Side-chain changes in a minibinder for ribosomal protein L7ae

The target is the 50S ribosomal protein L7ae from Synergistales. The site is mostly helical, a nonpolar patch bordered by arginines and acidic residues.

Target sequence: MPLNELAVPERVTGLRQIRRKLEAGELEKLFIASDADEALVAPIEAEARRQGVPVERAEDMTRLGRACAISRGASVAGICRSGGKRPPRREKTEGGN

The starting design is a helical minibinder of 87 residues: SEEEEDAGLTEAQKKRRARRLKRKVLRLARRKGKSKMFRRAMKELEKEEDSPREIIKMYRWMIRFLTEDDPELEKYAEENMKIIRAQ

The two are predicted to dock like this:
């Protein structure tokens, strides 16, 4: 599972941000921790699949949190599309951090 | 669409709708033996989210998820999805 994809500026973490990005149709890819609370994440996974957003599993919340450079676990994370009005740069030519 | 319908509601109407959807989530979750799981999840959502609009959306996503395995409700969901996508 190549979680290094999350080392980009377009990363979002957390149920609130993921929900908002899905609502706006702005999510490119979703990552879900395998030990996350099913009732919180399964509806989000279903919506992502309905929108055609690829969904990948992370081994656990600890690993997903580390991939997102946060001190606690993360149940979900994702990569956002470039803004609809302007790209941040000419694509994501910068490496992740 | 449901999102456009919600946008036309007052804040009080949105709160009432959220409460009604919450009851529907719990009823559906009970049918699947998942009441405790979903009650906990909705409590966590309500703690983190103050916006009735956002809560309504999550509850609707939960309802769709909980109805996927019901052949009759699945049939209605497919019909509704086809209508939404055709617009």
């Amino acid at each position: 599972m190549p979680l290094n994809e999350l080392a980009v500026p377009e990363r979002v973490t957390g149920l609130r941000q993921i929900r908002r990005k899905l609502e706006a149709g702005e999510l490119e890819k979703l990552f879900i921790a395998s030990d996350a609370d099913e009732a919180l994440v399964a509806p989000i996974e279903a919506e992502a699949r309905r929108q055609g957003v690829p969904v990948e599993r992370a081994e656990d919340m600890t690993r997903l949190g580390r991939a997102c450079a946060i001190s606690r676990g993360a149940s979900v994370a994702g990569i956002c599309r470039s803004g609809g009005k302007r790209p941040p740069r000419r694509e994501k030519t910068e490496g992740g951090n | 669409s449901e999102e456009e319908e919600d946008a036309g509601l007052t804040e009080a109407q949105k709160k009432r709708r959220a409460r009604r959807l919450k009851r529907k989530v719990l009823r559906l979750a009970r049918r699947k033996g998942k009441s405790k799981m979903f009650r906990r999840a909705m409590k966590e959502l309500e703690k983190e989210e103050d916006s009735p609009r956002e809560i309504i959306k999550m509850y609707r996503w939960m309802i769709r998820f909980l109805t996927e395995d019901d052949p009759e409700l699945e049939k209605y969901a497919e019909e509704n999805m086809k209508i939404i996508r055709a617009q």

All structures and binding effects here are computed, and it would take experiments to confirm them. Each design is made from and compared with the reference, the best design so far, beginning with the starting sequence.

What do A41W and W61Y do together? They give a far poorer predicted binder. In the reference, binder Ala41 sits against target Ala39 and Leu40, while binder Trp61 touches target Arg19, Leu22, Ile44 and Glu47. The variant cannot be placed reliably. Crowding at position 41 is plausible, but either mutation could be responsible.

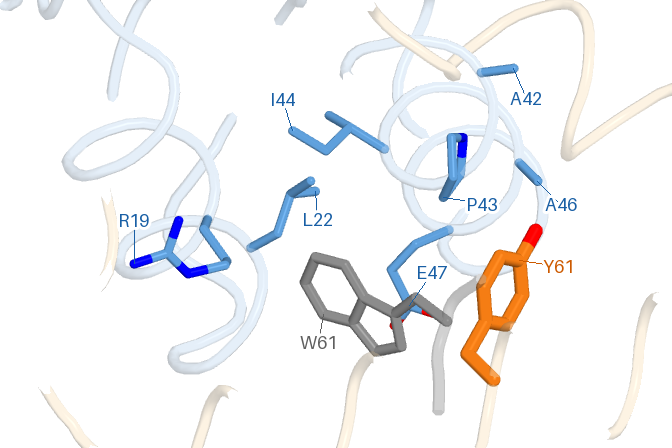
W61Y overlaid on the reference pose near target Arg19, Leu22, Ile44 and Glu47, with the old side chain gray, the new one orange and target residues blue. These views use one predicted model apiece and draw its polar contacts as dashes; the text counts only contacts that most of the models share.

How does a design with D6Y, Y59Q and F65Y fare? It ranks far lower. Of the three original binder residues, only Phe65 has steady target partners, Ala42 and Pro43. An added hydroxyl may suit that nonpolar surface badly, though no dependable complex emerges to check this.

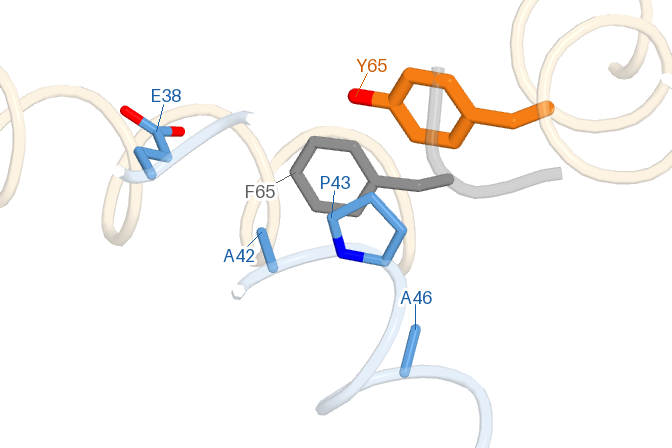
F65Y overlaid on the reference pose beside target Ala42, Pro43 and Ala46.

What about A41Y with F65E? The result is a predicted loss. The binder gets a large ring where alanine met target Ala39 and Leu40, and a charge where phenylalanine covered target Ala42 and Pro43. Either could disturb nonpolar packing, and the new binding mode is uncertain.

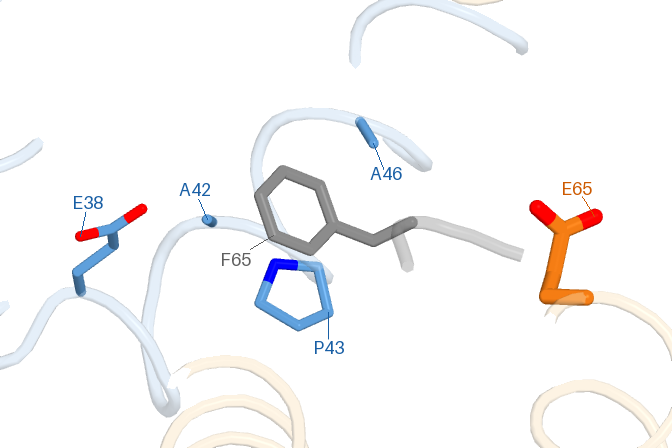
F65E superimposed on the reference near target Glu38, Ala42 and Pro43.

Where do K57S, M62F and F65Q leave the binder? They are expected to reduce affinity. Serine cannot keep the salt bridge from binder Lys57 to target Glu23, and the other two mutations alter side chains resting on target Pro43. With no trustworthy pose, the cause stays open.

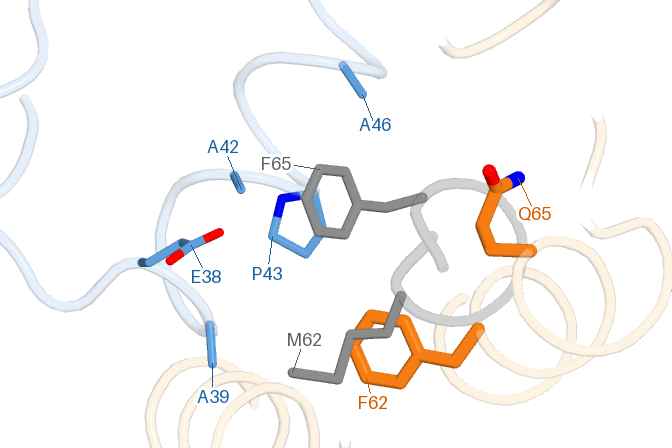
F65Q and M62F overlaid on the reference pose by target Ala39, Ala42 and Pro43.

What follows from R40K and R64T? This design ranks lower. Binder Arg40 and Arg64 pair with target Asp37 and Glu47 in the reference. Lysine keeps the charge whereas threonine is short and neutral, so losing the Glu47 bridge is a reasonable guess, although the variant's placement is unclear.

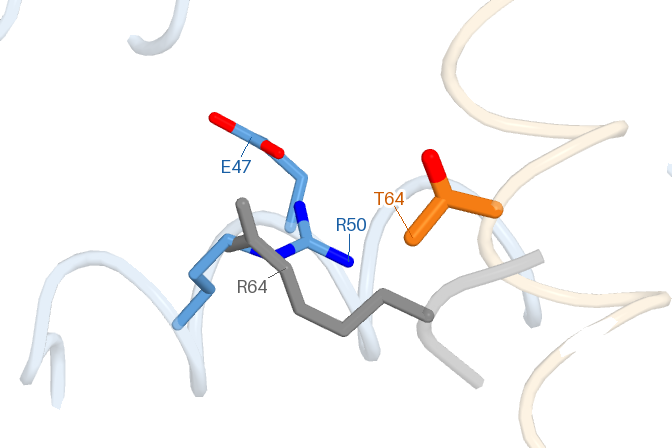
R64T with target Glu47 and Arg50.

How do E49K and E54Y compare with the reference? They bring a large predicted loss. Binder Glu49 originally pairs with target Arg16 and Arg19, and binder Glu54 with target Arg20. No convincing complex is found, probably because two acids are removed and a positive charge is added beside this arginine cluster.

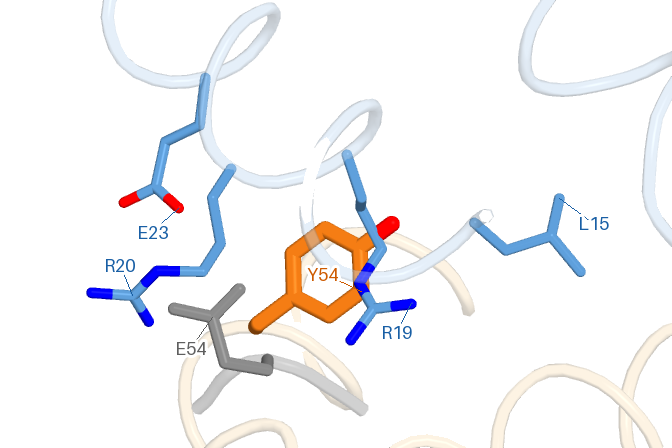
E54Y superimposed on the reference near target Arg19, Arg20 and Glu23.

What if E49Y comes with M81E? The design ranks about the same, and the reference stays. Binder Tyr49 gives up the salt bridges but lies against target Arg16 and hydrogen-bonds to its backbone, which may compensate. Binder Leu45 gains target Leu40 as binder Met58 loses target Pro43, while position 81 makes no lasting contact.

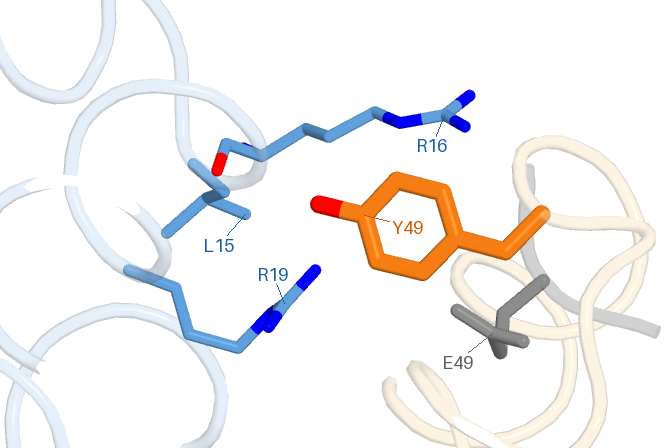
E49Y beside target Leu15, Arg16 and Arg19.

What is the effect of F38L and F65M? They make a poorer predicted binder. In the reference, binder Phe38 rests on target Ala39, and binder Phe65 on target Ala42 and Pro43. Both replacements are nonpolar, which suggests that ring size or shape matters, though the new pose is unresolved.

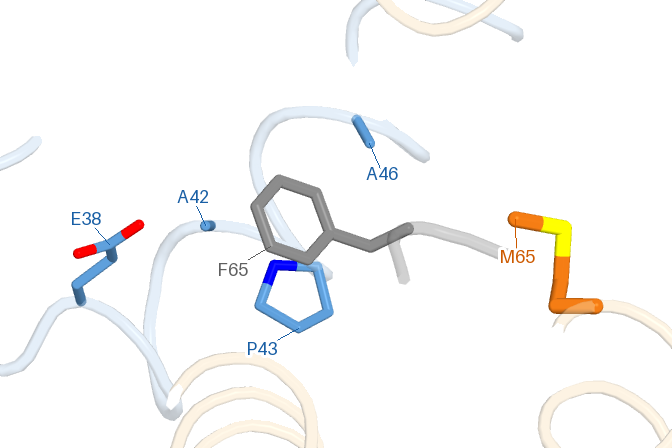
F65M overlaid on the reference pose near target Ala42, Pro43 and Ala46.

And F65I together with R85E? Affinity is expected to fall sharply. Binder Arg85 has no steady target partner, so suspicion falls on position 65, where branched isoleucine may cover target Ala42 and Pro43 less well than a flat ring. The complex is too uncertain to confirm this.

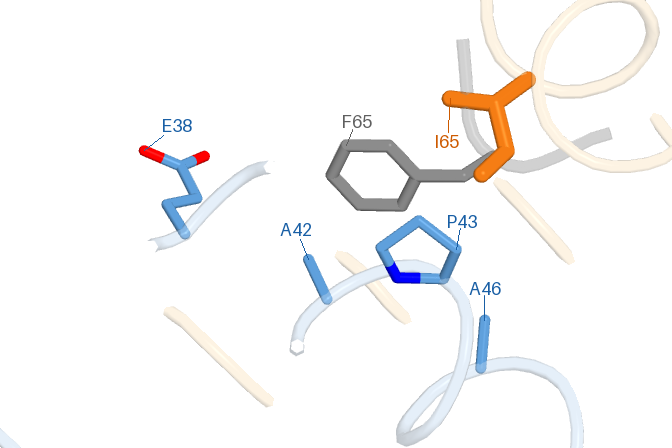
F65I superimposed on the reference beside target Ala42, Pro43 and Ala46.

What happens with W61L and E74R? The predicted gain is large, and this design becomes the reference. Like the tryptophan, binder Leu61 touches target Ile44 and Glu47, but it leaves Leu22 and reaches Pro43. Binder Glu54 and Lys57 now rest on target Arg16 and Arg19, respectively, while binder Glu49 loses its bridge to Arg19. The smaller side chain may let the helix settle more snugly. Binder Arg74 has no steady target contact, but its contribution is not tested separately.

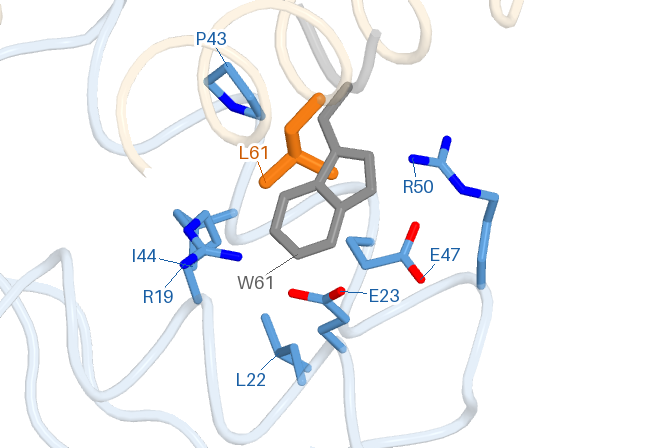
W61L among target Arg19, Leu22, Pro43, Ile44 and Glu47.

How does this reference respond to A41H and E54W? The design ranks far lower. Binder Glu54 bridges target Arg19 and Arg20 in the reference, which tryptophan cannot do, and histidine adds bulk beside target Leu40. Both could hurt, and the new arrangement remains undetermined.

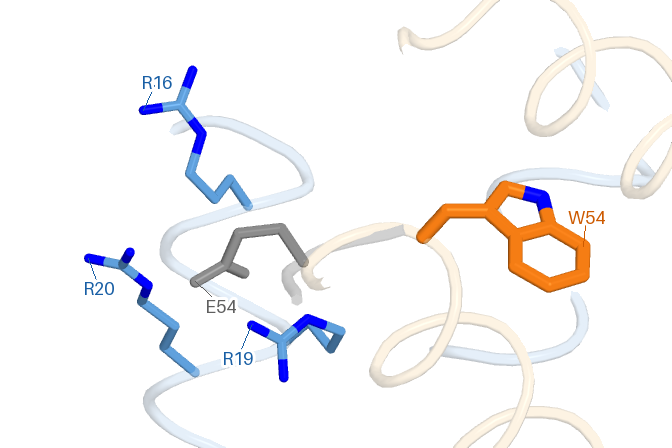
E54W overlaid on the reference pose by target Arg16, Arg19 and Arg20.

What comes of M37E, M58Q and F65Q? A much poorer predicted binder results. The three original side chains cover target residues between Glu38 and Ala46. With polar replacements the binder sits differently: its Glu37 has no steady partner, its Gln58 meets target Met61 and Gly73, and its Gln65 hydrogen-bonds to target Thr62. Nonpolar packing seems to anchor the original pose.

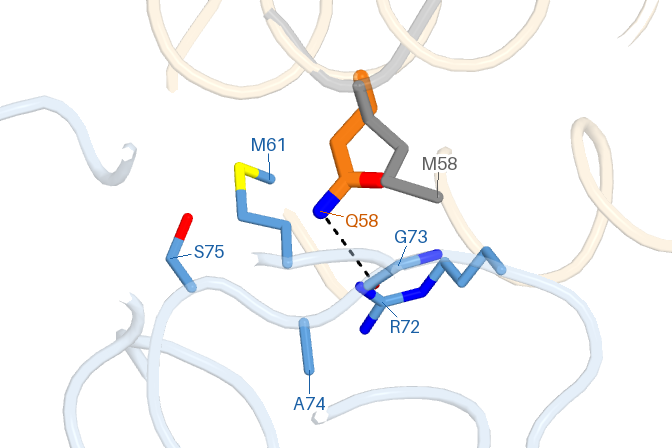
M58Q near target Met61 and Gly73, with the old binder overlaid on the new pose.

What do K24L and E44R change? They are expected to enhance affinity, and both pass into the new reference. Binder Arg44 forms a salt bridge with target Asp37, where the glutamate had no stable contact. That charge match is the likelier explanation, although binder Leu24, which has no steady target partner, could help indirectly.

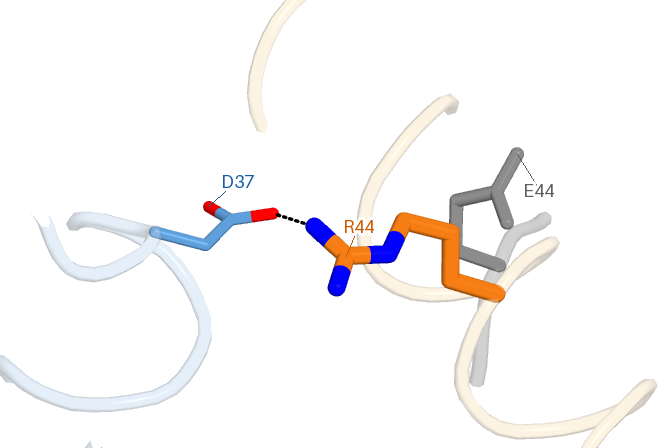
E44R with target Asp37.

How do T10S, S35A and M58F perform? They give a better predicted binder, which takes over as the reference. Binder Met58 touched target Leu40 and Pro43, whereas Phe58 spans target Leu15, Leu40 and Ile44. The ring plausibly fills this nonpolar patch more fully, although binder Leu61 loses a contact with target Arg19. The other two mutations make no steady target contact, but may share the credit.

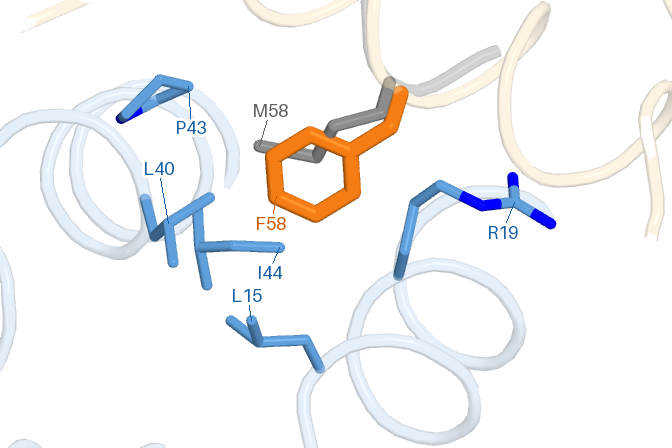
M58F among target Leu15, Leu40, Pro43 and Ile44.

What about A41K paired with R64Y? This is a large predicted loss. Lysine puts a long, charged side chain against target Ala39 and Leu40, and tyrosine cannot keep the salt bridge from binder Arg64 to target Glu47. Either may explain why no reliable pose appears.

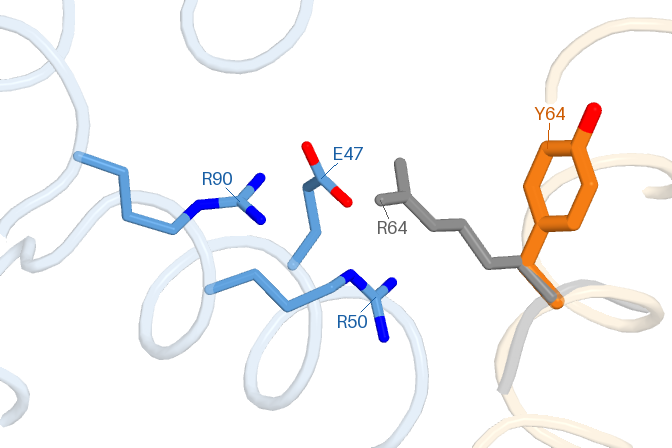
R64Y superimposed on the reference near target Glu47, Arg50 and Arg90.

Where does a design with A41G, E49D and K57R rank? It comes out roughly level, so the reference is kept. Binder Gly41 only grazes the surface that alanine rested on. Binder Asp49 still pairs with target Arg16, and binder Arg57 with target Glu23, so preserving the charges appears sufficient here.

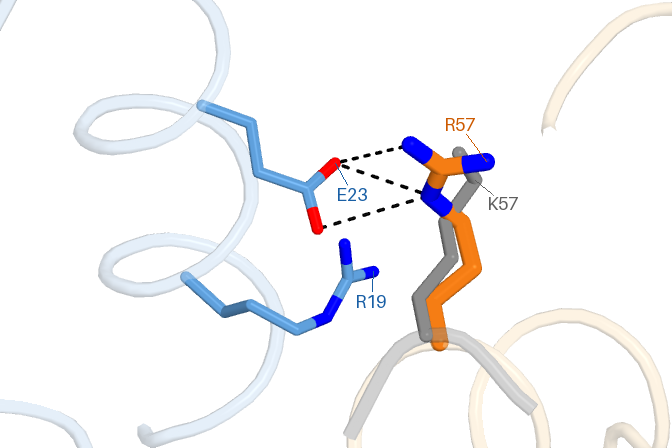
K57R beside target Arg19 and Glu23.

What results from E54D and K57Q? The design ranks lower. Binder Asp54 retains the bridges to target Arg19 and Arg20, while binder Gln57 stays against Arg19 but loses the bridge to target Glu23. Binder Arg53 also comes near the like-charged target Arg19. Poorer charge pairing is a likely cause, though the shorter acid may contribute.

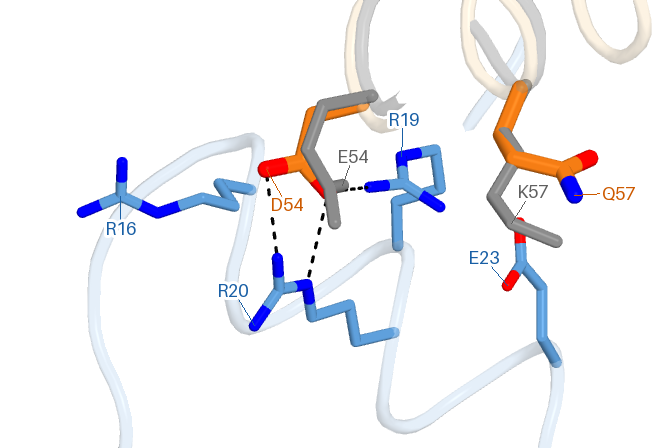
E54D and K57Q with target Arg16, Arg19, Arg20 and Glu23.

The best design overall carries T10S, K24L, S35A, E44R, M58F, W61L and E74R. It is a far better predicted binder than the start, with a confidently modelled interface.

Its sequence is: SEEEEDAGLSEAQKKRRARRLKRLVLRLARRKGKAKMFRRAMKRLEKEEDSPREIIKFYRLMIRFLTEDDPELRKYAEENMKIIRAQ

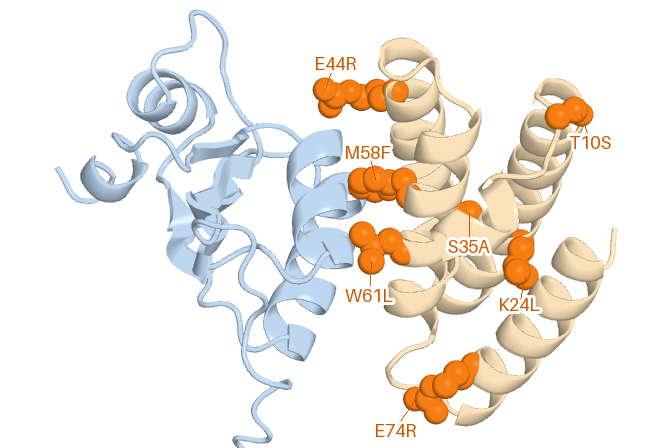
The final complex, with the target pale blue, the binder pale orange and side chains that differ from the start as orange spheres.

What does this target want from a binder? Because the mutations come in groups, each preference is an inference. The predictions favor a nonpolar center, with binder Phe58 on target Leu15, Leu40 and Ile44, binder Leu61 on target Pro43 and Ile44, and binder Phe65 on target Ala42, Pro43 and Ala46. Binder Met37, Phe38 and a small residue at 41 extend this packing around target Ala39.

Around that center they favor complementary charges: acids at binder position 54 and, less strictly, 49 facing the target's arginine cluster, and positive side chains at binder positions 44, 57 and 64 facing target Asp37, Glu23 and Glu47. They argue against bulk at 41, replacing Phe65, making the center polar, and giving up the charges at 54, 57 or 64.